Designing a minibinder against flagellar FliJ

The target was the flagellar protein FliJ from Sphaerotilaceae.

Target sequence: MTHPTLQPLFVLLEQAEGHRDEALARQARAEKALAAAQAQQAQLHDYRIEYENRWGAQFRKGVTMTLMQCYQDFVARLHGAVDLQGQQVQRLTNEFERMRGETLAAELRVASVKKLIERRETTMARQTERRDQKSQDEMASRAAWQRLADRGHVSLSQM

Starting minibinder: DVIEEDRKEAERISRELYPISAKLRGYDGGGKFLIEALRKLLEAVRASDDDEEIEILMRFIDDALSLLKFRVQNAEQADEEDDDE

Computed backbone of the complex, before any changes:
Amino acid sequence: MTHPTLQPLFVLLEQAEGHRDEALARQARAEKALAAAQAQQAQLHDYRIEYENRWGAQFRKGVTMTLMQCYQDFVARLHGAVDLQGQQVQRLTNEFERMRGETLAAELRVASVKKLIERRETTMARQTERRDQKSQDEMASRAAWQRLADRGHVSLSQM
Amino acid sequence: DVIEEDRKEAERISRELYPISAKLRGYDGGGKFLIEALRKLLEAVRASDDDEEIEILMRFIDDALSLLKFRVQNAEQADEEDDDE
């Protein structure tokens, strides 16, 4: 059962939690995309090293002009691909860091709304205590001729 | 005989590149670099009459093709994982 004065805050909390969950999902997708791009970068790096080890000496030993031109063109294209992959890794790194920042901000908003709810509940509890004490004081005044003695009633009067 | 088999294989690879190129349309330059490089190498096989040159070119093509297929496979896997939770 939701107290009427707290209902707007619970709606706000649900919205903040939904936003946080969406930010977490975006962060996870960005992290996965970054990991895939880093794996491709590592594969290109390994391929460049392996390829030069296997083929570089053979093509420098005076192969035909056709083979030399093919090798030079391939190496130039491979260097271009390595550069483009590095740029993609950098873009995805930046995107991941941005998503992580958004997740942190969303988590802080959830925490802030929770604290607001706690403060409102504390305030309401104090107000209720004051009303209950005042009502009990008024009932005790009315029941003066029916005075309940001390021992048993002491615990009743502390309400 | 070996040369004829290499020329047949080069023709098969040339045809195979067409659907691979369609899959990579709009993707990064890594896949496009390999397709362009493979096309140049296949043209060199077509133009060559030198047995040793063709043999070296086909080994070169096999290395590049293996890398291309690996990059396509990784791209397809990433798409499938995005569809899965």

Every structure and outcome here came from a prediction model, and none has been tested by experiment.

We began with E53Y. In the starting design, our first reference, E53 on the binder's third helix hydrogen-bonded to the target's T64 and lay against T64, T66 and L67. Computed binding went down sharply, and the model could not place the mutant with confidence. A bulky ring probably could not stand in for a flexible acid beside those threonines.

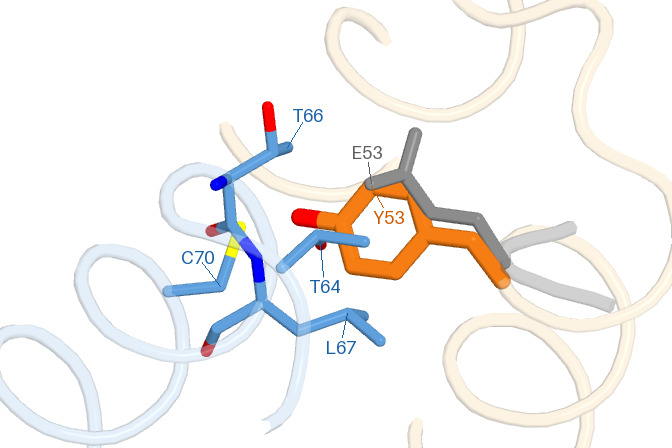
E53Y laid onto the earlier design's pose near T64, T66, L67 and C70, with the old side chain gray, the new one orange and target residues blue. Only one of the repeated predictions is pictured each time, with dashes for its possible hydrogen bonds; the text follows the consensus of the predictions, so the two can differ.

Further along that helix came F60W, where the phenylalanine sat among the target's aromatic Y51, W55, Y71 and F74. Predicted affinity rose, and this became the reference. Tryptophan kept those neighbors, reached C70 and hydrogen-bonded to Y51. Its larger ring system likely filled the patch better.

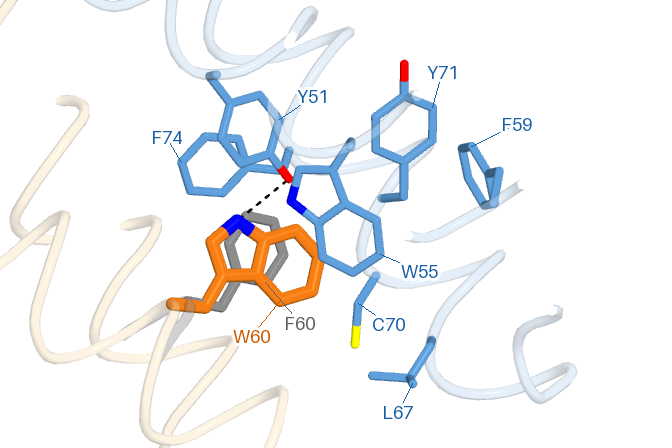
F60W among the target's Y51, W55, C70, Y71 and F74.

With E53N we returned to the glutamate that bonded to the target's T64. This mutant scored far below the reference. It had no reliable pose, so we kept glutamate. Asparagine is polar but shorter and neutral, which suggested that reach, charge or both mattered here.

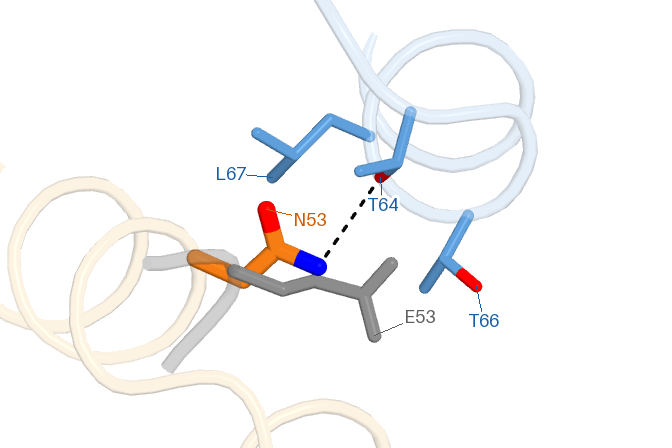
E53N beside the target's T64, T66 and L67.

Y27Q changed a binder loop residue that only grazed the target's Q40 and Q88. Computed binding held steady, and the reference stayed. The glutamine still brushed Q88, while the binder's F33 traded the target's F74 and L78 for G80 and L84. Apparently little depended on this peripheral tyrosine.

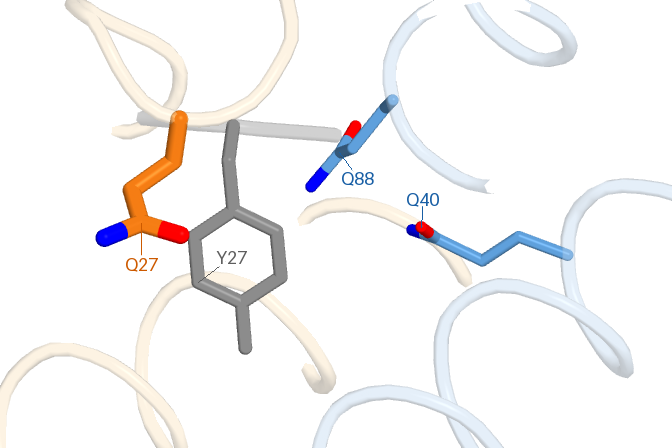
Y27Q near the target's Q40 and Q88.

Next was W60L, replacing the tryptophan that bonded to the target's Y51 and nestled against W55, C70, Y71 and F74. The swap was predicted to diminish binding, and we set it aside. Leucine touched Y51, W55 and F59 but lost the hydrogen bond and the other neighbors. Being hydrophobic was seemingly not enough without a broad ring.

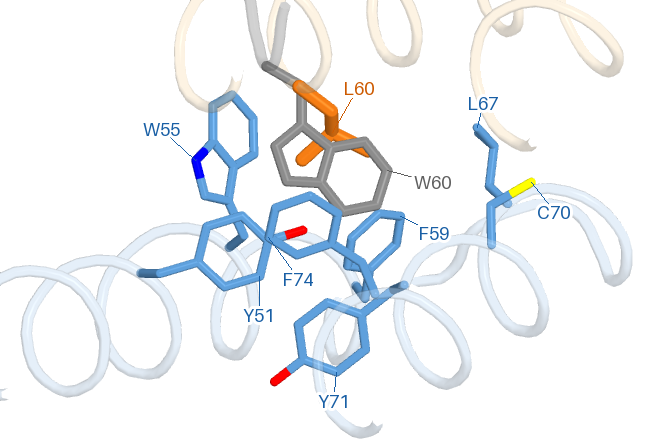
W60L with the target's Y51, W55, F59, C70, Y71 and F74.

On the binder's second helix, G30A replaced a glycine that hardly reached the target's L44 and Q85. The mutant scored above the reference and took its place. The new methyl group rested on the target's A81, plausibly filling a small gap, and alanine also favors a helix more than glycine does. The binder's F33 changed partners too, but it had done the same in Y27Q without benefit.

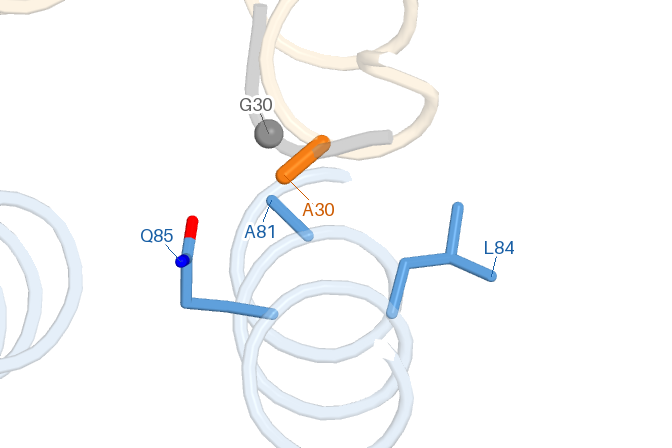
G30A near the target's A81, L84 and Q85, with the old binder laid onto the new pose.

R71Q altered a third-helix arginine that lay against the target's Q40, shared a backbone hydrogen bond with it and also bonded to Q85. Predicted affinity fell steeply, so arginine stayed. Glutamine merely skimmed Q40, Q43 and L44, and the binder's A30 and F70 lost contacts as well. Arginine's length and hydrogen-bond donors probably let it bridge two target helices in a way glutamine could not.

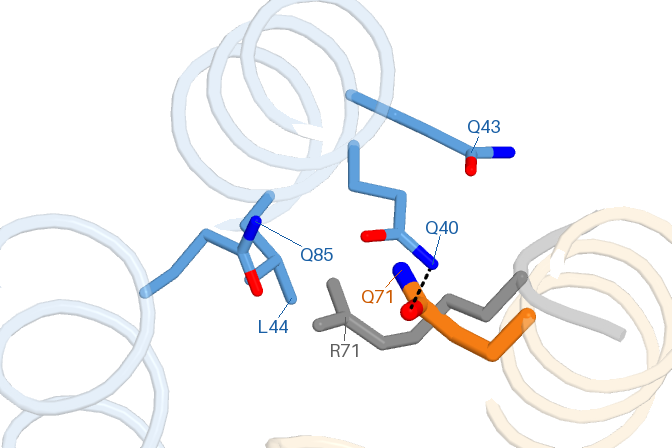
R71Q among the target's Q40, Q43, L44 and Q85.

Then we combined F33M/A64R/L67Y/A78K. The binder's F33 had covered the target's R77, G80, A81 and L84, and its A64 had touched F74. Its L67 had met Q43, L44 and Y47, while its A78 sat just within reach of K32 and A36. Computed binding went down a long way, and none of these swaps was kept. M33 let go of R77, Y67 let go of Q43, and K78 found no lasting partner. R64 hydrogen-bonded to the target's Y51, while the binder's W60 lost its packing there. Crowding by the larger residues at 64 and 67 was one possibility, but no single swap could be blamed.

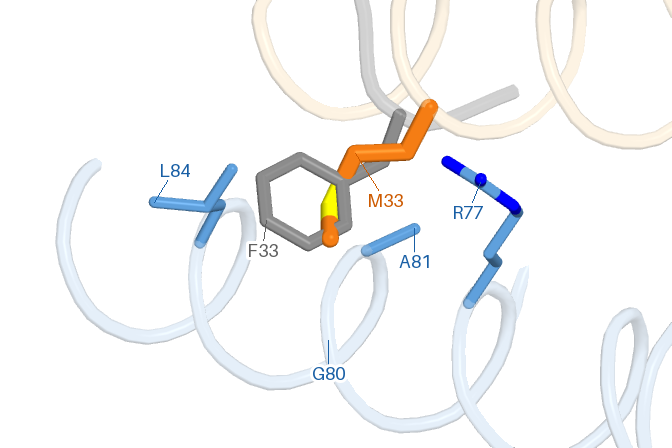
F33M against the target's R77, G80, A81 and L84.

Another combination was E36M/K40L/D50S/R59M. The binder's E36 had marginal contact with the target's R77, and K40 held its positive charge near that same arginine. D50, in a loop, grazed the target's T64, and R59 had no steady partner. Together the swaps were predicted to diminish binding greatly, and we dropped them. M36 packed against R77 and L40 against D73 and R77, while S50 and M59 made no stable contact. The pose shifted, pulling the binder's A30 off A81 and F33 off G80 and L84. That displacement may have outweighed any relief from removing a like charge.

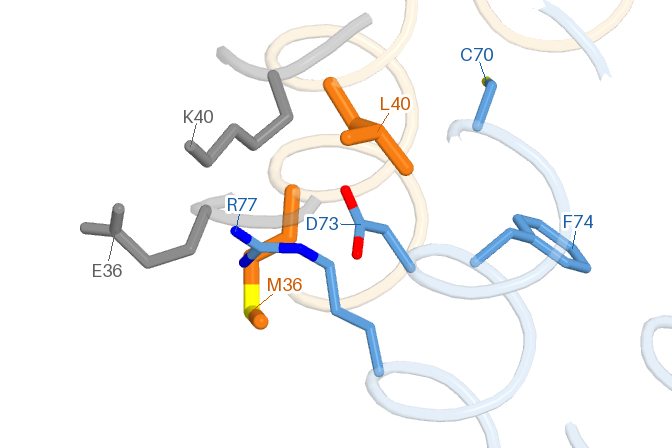
K40L and E36M near the target's C70, D73, F74 and R77.

In G29A/F33L/I56T/Q77I, the binder's G29 had scarcely touched the target's L84, and F33 had spanned R77, G80, A81 and L84. Its I56 had leaned on the target's L67, and its Q77 had no consistent contact. Computed binding went up, and all four swaps entered the reference. A29 now packed against L84, L33 kept the phenylalanine's partners, and T56 reached W55 as well as L67. I77 remained off the target. A snugger fit of the second helix was a reasonable explanation, though the credit belonged to the group.

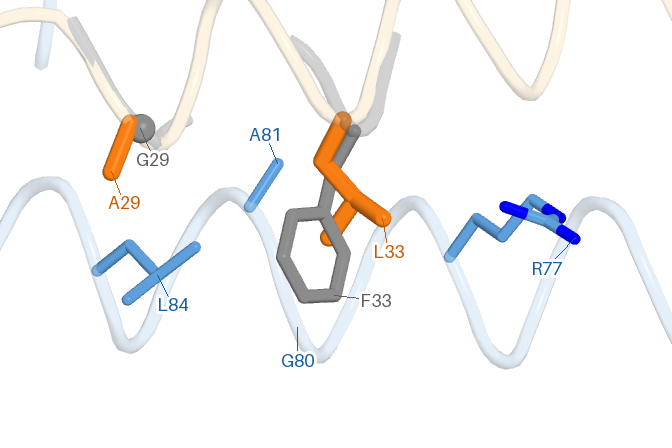
F33L and G29A facing the target's R77, G80, A81 and L84.

A75T changed a third-helix alanine on the fringe of the target's Q40. It scored level with the reference and was not adopted. Both the threonine and the binder's N74 gained hydrogen bonds to Q40. Such bonds may do little more than replace those that polar groups already make with water.

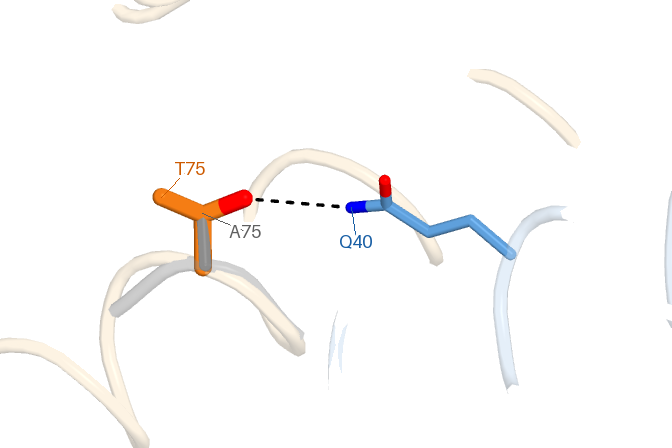
A75T beside the target's Q40.

E53K reversed the charge of the binder glutamate, which in this reference bonded to the target's T64 and lay against T64 and T66. Predicted affinity fell heavily, and the reference stood. Lysine hydrogen-bonded to T66 but left T64, and further away the binder's R71 lost its backbone bond with Q40. With tyrosine, asparagine and lysine all faring badly, this site appeared to need glutamate's particular reach and acidic tip.

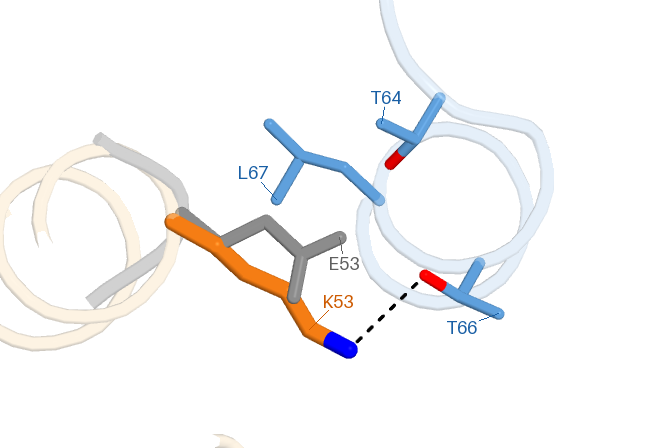
E53K near the target's T64, T66 and L67.

We then tried W60M. The tryptophan was by now packed against the target's Y51, W55, L67, C70 and Y71, without its earlier hydrogen bond. The mutant scored below the reference, so tryptophan remained. Methionine held only W55 and C70, and new polar contacts from the binder's D63 and A64 did not make up the difference. As with leucine, the likely problem was too little surface to cover the patch.

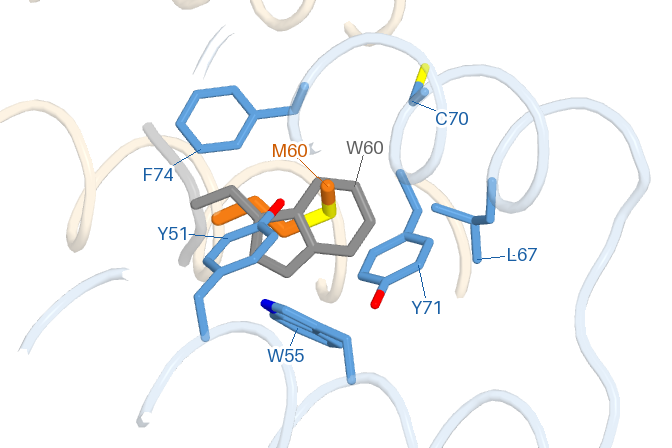
W60M among the target's Y51, W55, L67, C70, Y71 and F74.

Near the binder's C-terminus, E81A removed a glutamate that lay along the target's K32 and formed a salt bridge with it. Predicted affinity was essentially unchanged, and we kept the reference. Alanine made no steady contact, while a salt bridge appeared between the binder's E36 and the target's R77. Either that compensated, or the original pair at the edge of the interface had contributed little.

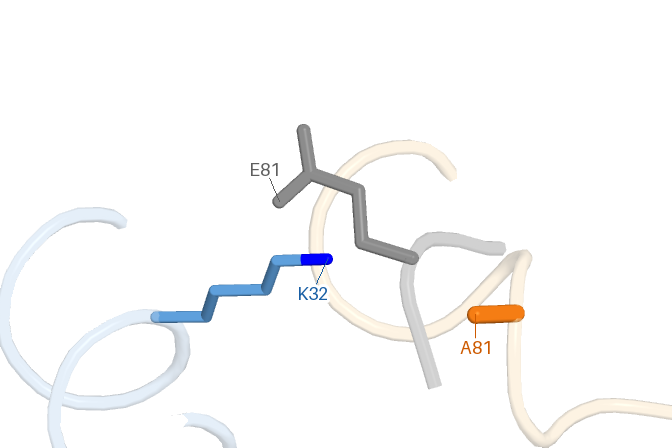
E81A opposite the target's K32.

Next door, D82L replaced an aspartate resting on the target's R29. Computed binding stayed about where it was, and the swap was not carried forward. Leucine touched both R29 and K32, whose long side chains offer some nonpolar surface. The end of the binder's helix was perhaps too exposed or mobile for that packing to count.

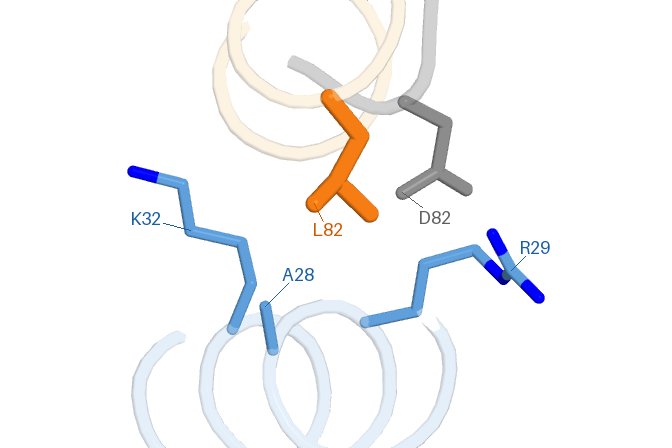
D82L near the target's A28, R29 and K32.

A30E changed the second-helix alanine that sat against the target's A81 and Q85. It scored far below the reference and was discarded. The model found no trustworthy arrangement for the complex. A gap that suited a methyl group probably had neither room nor a charged partner for glutamate.

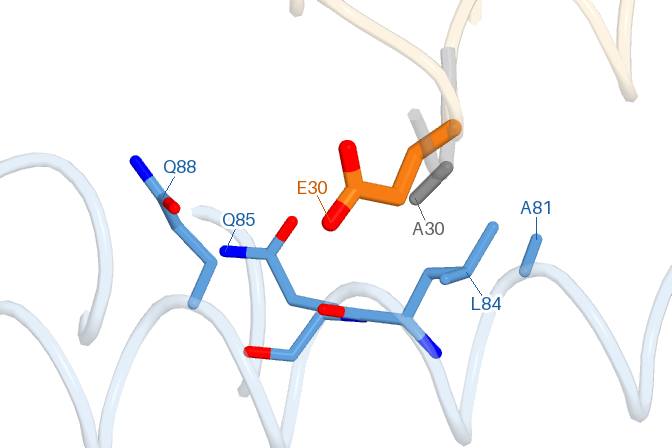
A30E with the target's A81, L84, Q85 and Q88.

The best design overall was therefore the reference carrying G29A/G30A/F33L/I56T/F60W/Q77I. It scored far above the starting design, and its interface was predicted with confidence.

Final sequence: DVIEEDRKEAERISRELYPISAKLRGYDAAGKLLIEALRKLLEAVRASDDDEEIETLMRWIDDALSLLKFRVQNAEIADEEDDDE

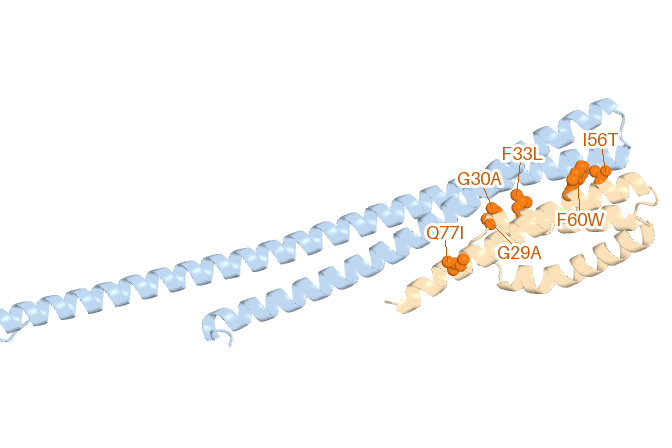
The whole final complex, with the target pale blue, the binder pale orange and side chains that differ from the start as orange spheres.

So what did this target want? The predictions favored a large aromatic at binder position 60, with tryptophan spreading over the target's Y51, W55, L67, C70 and Y71 and scoring above phenylalanine, leucine and methionine. They favored glutamate at 53, bonded to the target's T64, and arginine at 71, linking Q40 and Q85. On the binder's second helix they favored alanine at 30, against the target's A81. Alanine at 29, leucine at 33 and threonine at 56 also fitted, though they were supported only as a group, along with isoleucine at 77.

The predictions argued against replacing the binder's E53, shortening R71, shrinking W60 or putting a long, charged side chain at 30. They also disfavored the combination that enlarged 64 and 67, and the one that placed hydrophobic residues beside the target's R77, without singling out a cause. Positions 27, 75, 81 and 82 tolerated the swaps tried, but extra contacts at those edges brought no computed gain. What the model rewarded was close packing in the body of the interface, with the polar anchors at 53 and 71 left intact.